# Shaping a nanobody against SecB

The target is SecB from Moraxellaceae, a chaperone that holds newly made proteins unfolded for export. The site spans several β-strands with neighboring loops and helices, and mixes hydrophobic side chains with polar and charged ones.

Target sequence: MNIQLISTKAVAIDLSPLEDILEGDMENETNFSFDFNPVFDDNLEFANKFLVAYFGEMRSYKEQFECKVVYIAEFEVDETITSDFLKGNFALINAPAIGYPYFRAFYSNFLLNAGYEPKILPTINFVQLRDDKLKEMDKHPEA

Starting nanobody: DVQLQASGGGSVQAGGSLRLSCVASQNSFRFYELGWYRQVPGSQRERVALILVDYTFYAGSVEGRFTISRDNAKNSIYLQMNNLKPEDSAVYYCRAENRREYWGQGTQVTVSS

Predicted complex (target, then binder):
């Protein structure tokens, strides 16, 4: 199976003052929370395409901001996608790993252009995240 | 924590329509993957529809009959269910996810032949 990144897009961005302003809290100056989900539509129009959604939230106590981003990477495959595809390595490792550098670069560049200090988003272990997501799918396989 | 409250279920004849609503306690719903799932007793929950910002996704069994939408000002999502069939009878749950998942308590939909 061959996968191609077709496009990327930031689809939601919120940069705002930190909701909980905790003066003097030096222990967690910057927090970054990250997750991703592969999604596809099982109608005929999307039989060979799927998306990876990236969810990021950064809070900086030093710079007193919160930034939330939802980012989409669209992929096309050379085969018809089945329901088991979302549990496979292409959806949970390969595609997320291909799209993540674009998400990371967008996030860092957006904040830099907004006047904040340069931010380096972490390296992500997608193999570990795949394992975690499979565990969650098994907790709620059909509900 | 996000608290979700689903409503709008009920009994309807086959071919009828219902509109489900789900209200969230949080102010900004647009940063969540939002959806409707359904479950019949003895089966697992199945995905019915998702909305992610402007992207919508549907199970094949409901494509063309159901429409998911949202109202960010009301922190609400909706599921418009048209041309209902007896096999659509289930408890419907709304779900919101951004790194953590949150579920509503469910609302019963019963479709009579």
């Amino acid at each position: 199976m061959n996968i191609q990144l077709i496009s990327t897009k930031a689809v939601a961005i919120d940069l705002s003052p930190l909701e909980d302003i905790l003066e003097g809290d030096m222990e967690n100056e910057t927090n970054f929370s990250f997750d991703f989900n592969p999604v596809f539509d099982d109608n005929l129009e999307f039989a060979n395409k799927f998306l990876v959604a990236y969810f990021g939230e950064m809070r900086s106590y030093k710079e007193q901001f919160e930034c939330k981003v939802v980012y989409i990477a669209e992929f096309e495959v050379d085969e018809t996608i089945t329901s088991d595809f979302l549990k496979g390595n292409f959806a949970l490792i390969n595609a997320p790993a291909i799209g993540y550098p674009y998400f990371r670069a967008f996030y860092s560049n957006f904040l830099l252009n907004a006047g904040y200090e340069p931010k380096i988003l972490p390296t992500i272990n997608f193999v570990q995240l795949r394992d975690d997501k499979l565990k969650e799918m098994d907790k709620h396989p059909e509900a | 924590d996000v608290q979700l409250q689903a409503s709008g279920g009920g009994s309807v004849q086959a071919g009828g329509s219902l509109r489900l609503s789900c209200v969230a306690s949080q102010n900004s719903f647009r940063f969540y993957e939002l959806g409707w799932y359904r479950q019949v007793p003895g089966s697992q929950r199945e995905r019915v529809a998702l909305i992610l910002v402007d992207y919508t996704f549907y199970a094949g069994s409901v494509e063309g009959r159901f429409t998911i939408s949202r109202d960010n000002a009301k922190n609400s999502i909706y599921l418009q269910m048209n041309n209902l069939k007896p096999e659509d009878s289930a408890v419907y749950y709304c779900r919101a996810e951004n790194r953590r998942e949150y579920w509503g308590q469910g609302t019963q939909v019963t479709v009579s032949s």

All structures and outcomes here are computed predictions, plausible but untested by experiment. Residues are numbered sequentially along each chain, not by an antibody scheme. Each mutant is made from the best nanobody so far, the incumbent, and compared with it.

## T56R and F57R

What happens when T56R and F57R put adjacent arginines into CDR2?

The mutant ranks far worse, so the starting design stays. Binder F57 rests against target V39, F40, D41 and L51, while T56 only grazes target D41. The mutant has no reliable pose. Losing the ring from a largely hydrophobic patch is a plausible cause, though either replacement could contribute.

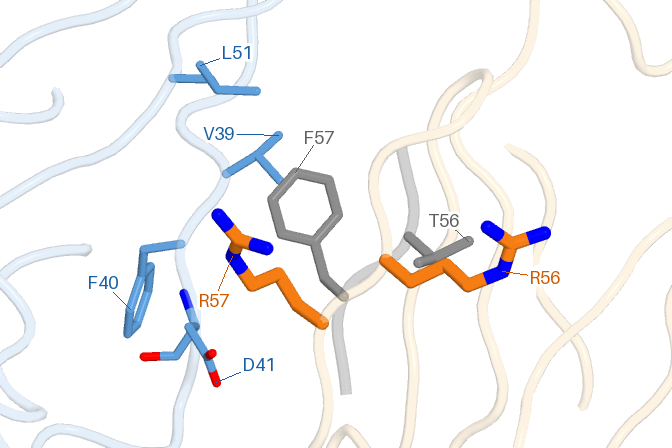
F57R and T56R beside target V39, F40, D41 and L51, with old side chains gray, new ones orange and target residues blue. In every panel, a dashed line is a polar contact in that particular model; the discussion ignores those that don't recur across predictions.

## L52R and F57L

How does the nanobody fare with L52R and F57L?

The pair is predicted to destabilize the complex greatly and is dropped. Binder L52 lies against target F55 and I72, where a charged arginine would probably be costly to bury. Leucine keeps binder position 57 hydrophobic but lacks the flat ring. The mutant cannot be placed with confidence, and the two effects remain entangled.

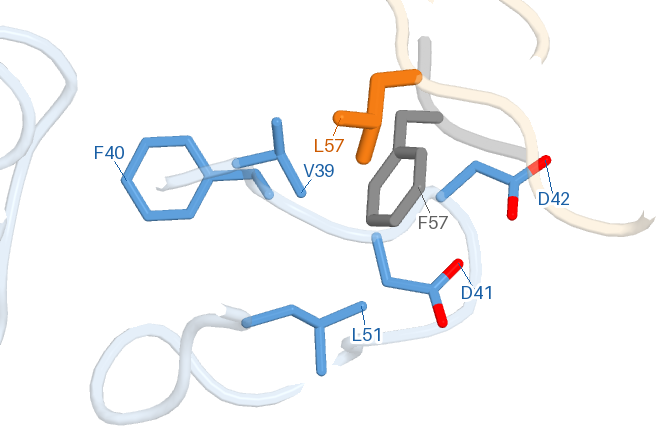
F57L with target V39, F40, D41, D42 and L51.

## R30K and Y58F

Do R30K in CDR1 and Y58F in CDR2 move the ranking?

It stays about level, and neither is kept. Binder R30 hydrogen-bonds to the backbone of target I13, whereas K30 merely brushes target A12. Either ring at binder position 58 only skims the target loop around D42, and binder R45 gains contact with target P141. The lost hydrogen bond appears dispensable.

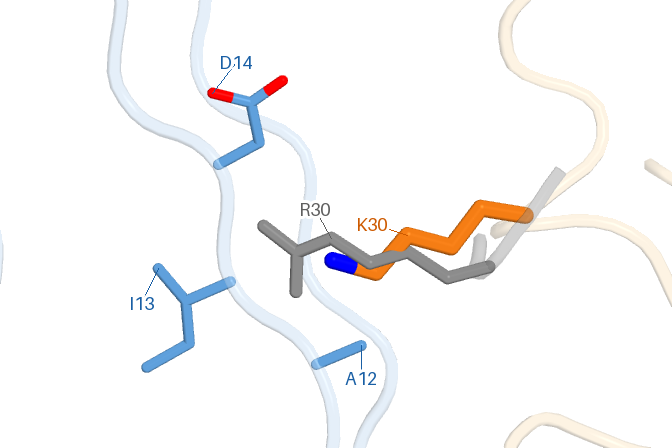
R30K near target A12, I13 and D14.

## A59T

What does A59T, which adds a hydroxyl and a branch in CDR2, do?

The mutant ranks about the same, leaving the incumbent in place. Threonine, like alanine, hardly reaches target D42, so its hydroxyl seems to find no useful partner. Binder E33 gains packing against target N37, without evident benefit.

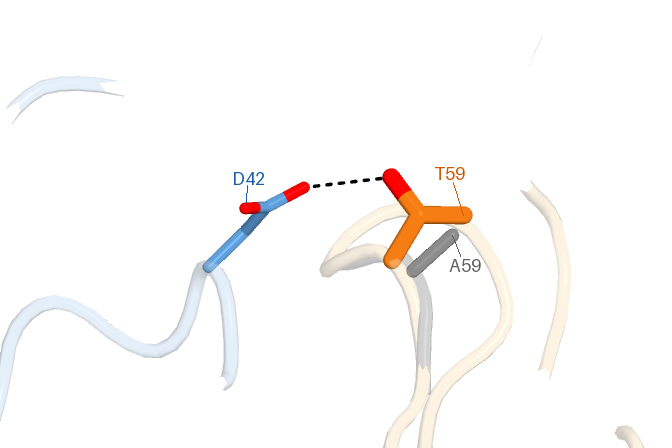
A59T next to target D42.

## R99T

What follows from shortening a CDR3 side chain with R99T?

This replacement is predicted to stabilize the complex, and the mutant becomes the incumbent. Binder R99 forms a salt bridge with target E57 and a hydrogen bond with S33, also lying along F34 and D35. T99 gives up those bonds and nestles against target S33, F34, F55 and G56.

Elsewhere, binder E33 packs against target N37, binder R45 meets target H140, and binder R47 pairs with target D42. A compact fit against the strands may be worth more than a salt bridge from a long, flexible side chain.

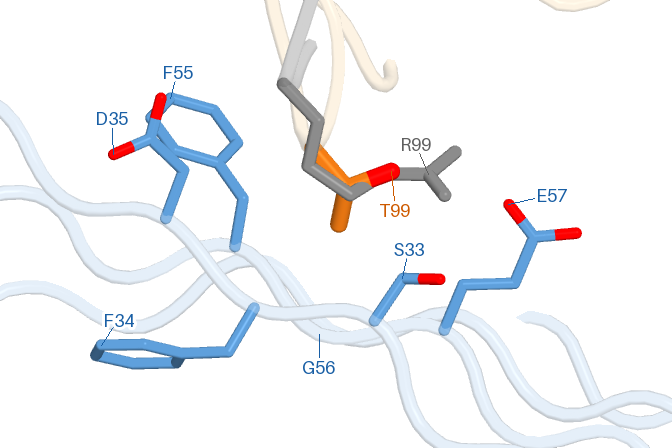
R99T among target S33, F34, D35, F55, G56 and E57.

## F31R and T99R

Where does a mutant carrying F31R and T99R rank?

It ranks far lower and is discarded. No dependable pose emerges to replace one in which binder F31 covers target A12, I13, D14, K68 and V70. Since T99R simply restores the starting residue, this is the starting design plus F31R. That points to the exchange of ring for charge as the main damage.

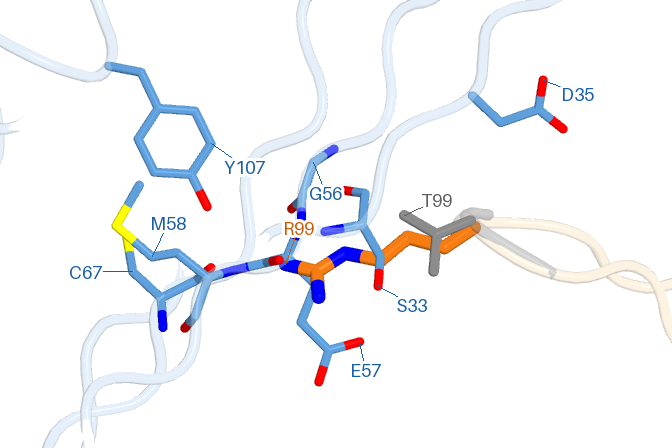
T99R, laid onto the earlier design's pose, with target S33, D35, G56 and E57.

## R30L

Does R30L, trading a CDR1 charge for a hydrophobic group, matter?

Predicted stability is essentially unchanged, and R30 stays. In the incumbent, binder R30 only grazes target A12. Leucine packs against that alanine, while binder E33 loses its packing on target N37. With arginine, lysine and leucine all tolerated, binder position 30 looks peripheral.

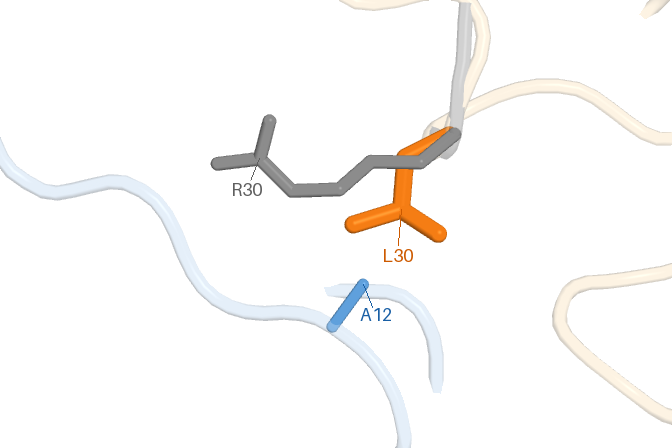
R30L beside target A12.

## F57I and A59V

How do the β-branched replacements F57I and A59V affect the design?

Together they are predicted to destabilize the complex, so the incumbent holds. Binder F57 spans target V39, F40, D41 and L51, but I57 reaches only V39. Binder V59 still barely meets target D42, and binder R47 loses its salt bridge to that aspartate. Reduced coverage at position 57 is the likelier cause, given that position 59 tolerates the similarly shaped threonine.

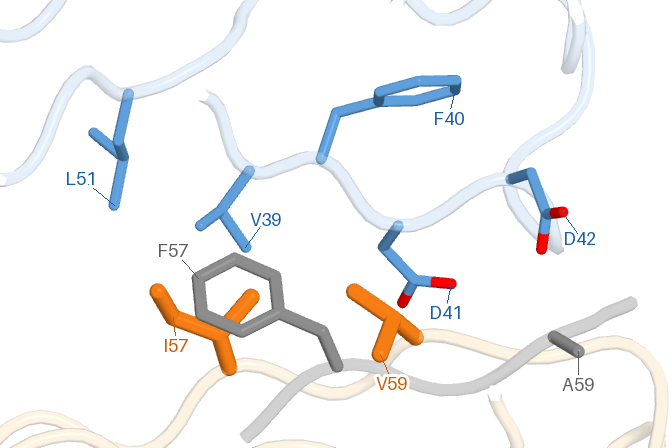
F57I and A59V with target V39, F40, D41, D42 and L51.

## T99R and E101D

What comes of combining T99R with E101D in CDR3?

The combination ranks worse and is set aside. Binder R99 recovers its bonds to target S33 and E57 but loses threonine's packing on F34, F55 and G56. Binder D101, like E101, leaves a negative charge near target E136. Packing also disappears between binder E33 and target F55, and between binder R45 and target H140. The result fits the earlier preference for threonine, although E101D may share the cost.

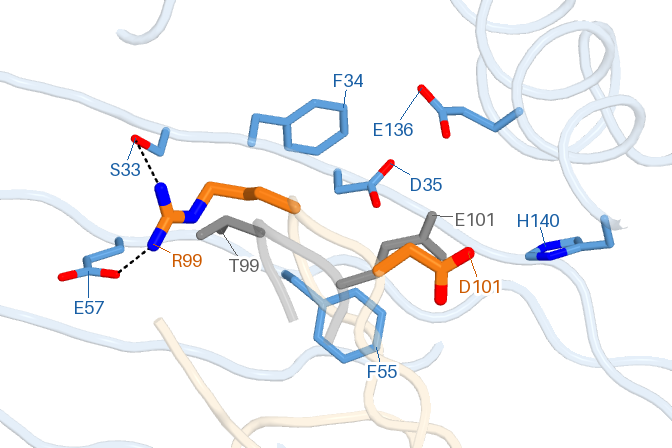
T99R and E101D with target S33, F34, F55, E57 and E136.

## F31Y and L52Y

How does the complex respond to the tyrosines of F31Y and L52Y?

A large destabilization is predicted, and neither is adopted. Binder F31 and L52 both sit on partly or wholly nonpolar surfaces, which include target V70 and target F55 and I72, respectively. A buried hydroxyl or extra bulk could spoil that fit, but without a trustworthy pose the contacts cannot say which.

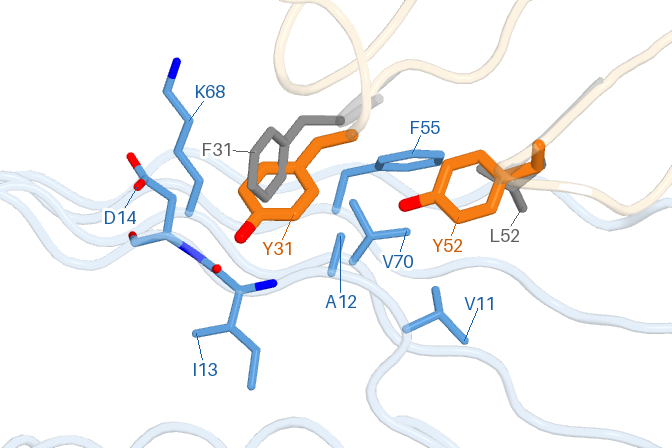
F31Y and L52Y, laid onto the earlier design's pose, with target A12, I13, D14, F55, K68 and V70.

## N98F and E101D

What is the effect of N98F together with E101D?

The mutant ranks higher, and both replacements pass into the new incumbent. Binder N98 touches only target F55, whereas F98 extends across F55, G56, E57, K68 and V70. Binder D101 remains close to the like charge of target E136, so the broad ring is the likelier source of the gain, though it is not tested alone.

Other contacts shift too. Binder Q44 hydrogen-bonds to target K87, and binder E97 forms a salt bridge with target K133. The binder loses R45's packing on target H140, R47's salt bridge to target D42 and L52's contact with target I72.

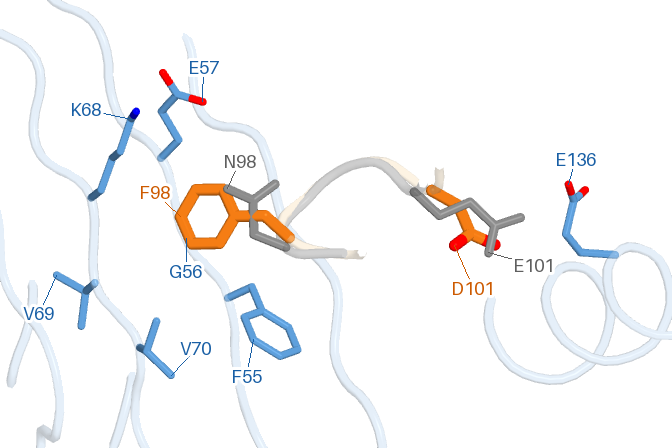
N98F and E101D with target F55, G56, E57, K68, V70 and E136.

## F31W and L52Y

Where do the larger side chains of F31W and L52Y leave the design?

It ranks far lower, and the incumbent is retained. Binder L52 now lies on target F55 and V70, and binder F31 also touches that valine. Enlarging both may overcrowd this shared surface, but the mutant's placement is too uncertain to tell. Because L52Y accompanies both F31Y and F31W, it could account for both setbacks.

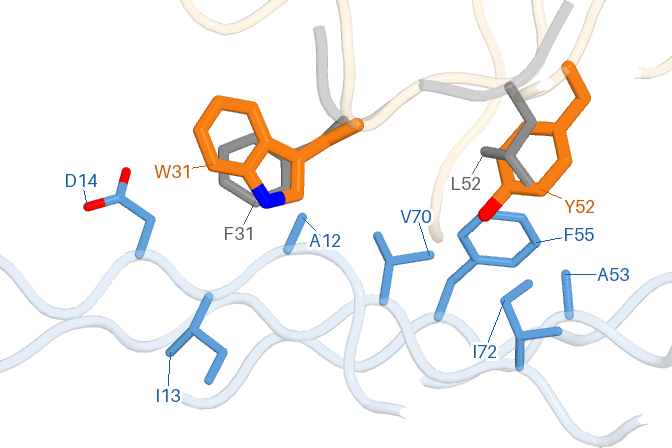
F31W and L52Y near target A12, I13, D14, F55, V70 and I72.

## E97Q and D101Y

What happens when E97Q and D101Y replace two CDR3 acids?

The pair is predicted to stabilize the complex and is carried forward. Binder E97 has a salt bridge to target K133 but sits near the negative target D35. Neutral Q97 instead hydrogen-bonds to D35 and to the backbone of target F36. Binder Y101 packs against target E136, where D101 faced a like charge.

Binder R95 also gains a salt bridge to target E136, and binder R45 returns to target H140. Relief of repulsion plausibly helps at both positions, though their shares are unknown.

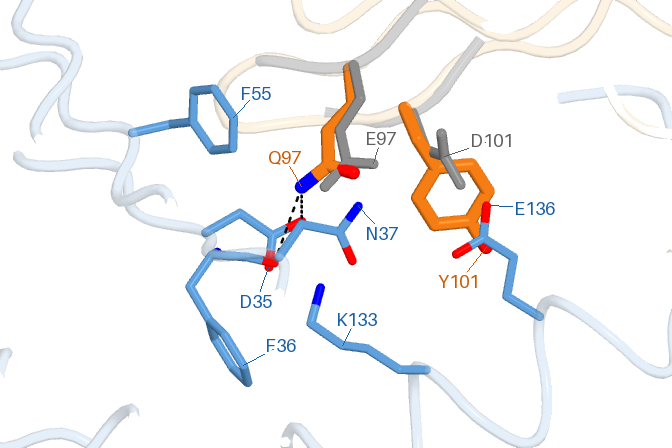
E97Q and D101Y with target D35, F36, K133 and E136.

## F31A and T99Q

How does a mutant with F31A and T99Q compare?

It ranks much worse and is not kept. Binder A31 makes no lasting contact with the target, vacating the patch that phenylalanine covers. Of threonine's partners, binder Q99 retains only target S33. The binder also loses Y37's packing on target M137, R95's salt bridge to target E136 and Q97's bond to the target F36 backbone. Both replacements remove packing, so both probably contribute.

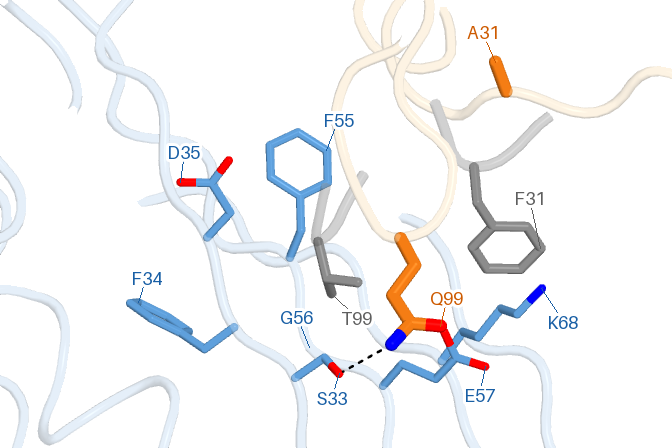
T99Q and F31A with target S33, F34, F55, G56 and K68.

## Q97R and F98N

What do Q97R and F98N do to the complex?

They are predicted to destabilize it severely, and the incumbent stands. Binder R97 trades glutamine's hydrogen bonds for a salt bridge with target D35 and packing on N37 and F55, but approaches the positive target K133. Binder N98 only brushes target D35 and F55.

Although binder Y101 gains a hydrogen bond to target D35, binder F31 slips off target K68 and V70, and binder E33 loses packing on target N37. The new bonds apparently cannot offset the lost packing and added repulsion.

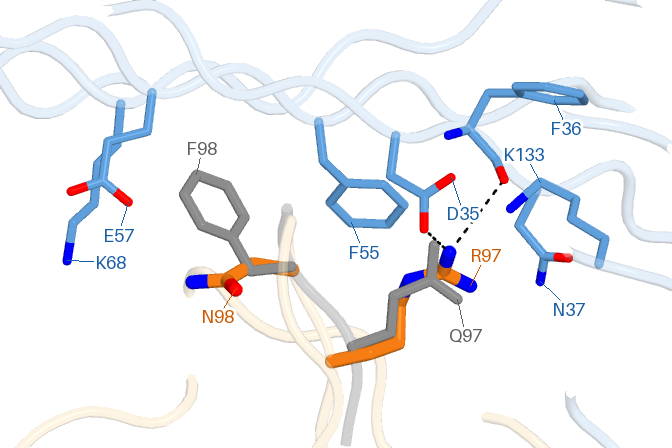
Q97R and F98N among target D35, F36, N37, F55, K68 and K133.

## What this target wants from a binder

The best design carries E97Q, N98F, R99T and E101Y, the last by way of aspartate, and ranks far higher than the start.

Final nanobody: DVQLQASGGGSVQAGGSLRLSCVASQNSFRFYELGWYRQVPGSQRERVALILVDYTFYAGSVEGRFTISRDNAKNSIYLQMNNLKPEDSAVYYCRAQFTRYYWGQGTQVTVSS

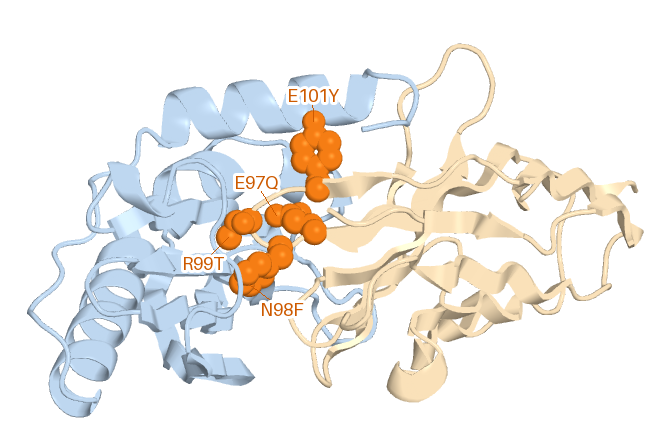
The whole final complex, with the target pale blue, the binder pale orange and side chains that differ from the start as orange spheres.

The predictions favor broad hydrophobic cover of the target's strands. Binder F31, L52 and F98 gather around target V70, with L52 and F98 also on target F55, while binder F57 covers target V39 and L51. At binder position 99, compact threonine is preferred to arginine.

Near target D35 and E136, the favored binder residues are neutral: a hydrogen-bonding glutamine at 97 and a tyrosine at 101. Unchanged binder residues support them, with E33 bonding to target N37, R95 pairing with target E136, and framework Y37, Q44, R45 and W103 lining the target stretch from E136 to P141.

Binder positions 30, 58 and 59 appear tolerant but offer little. The predictions disfavor designs that put arginine on the hydrophobic patches, shrink the phenylalanines at 31, 57 or 98, enlarge 31 and 52 together, or keep acids at both 97 and 101. Most of that evidence comes from paired replacements, so it applies more firmly to the combinations than to any single residue.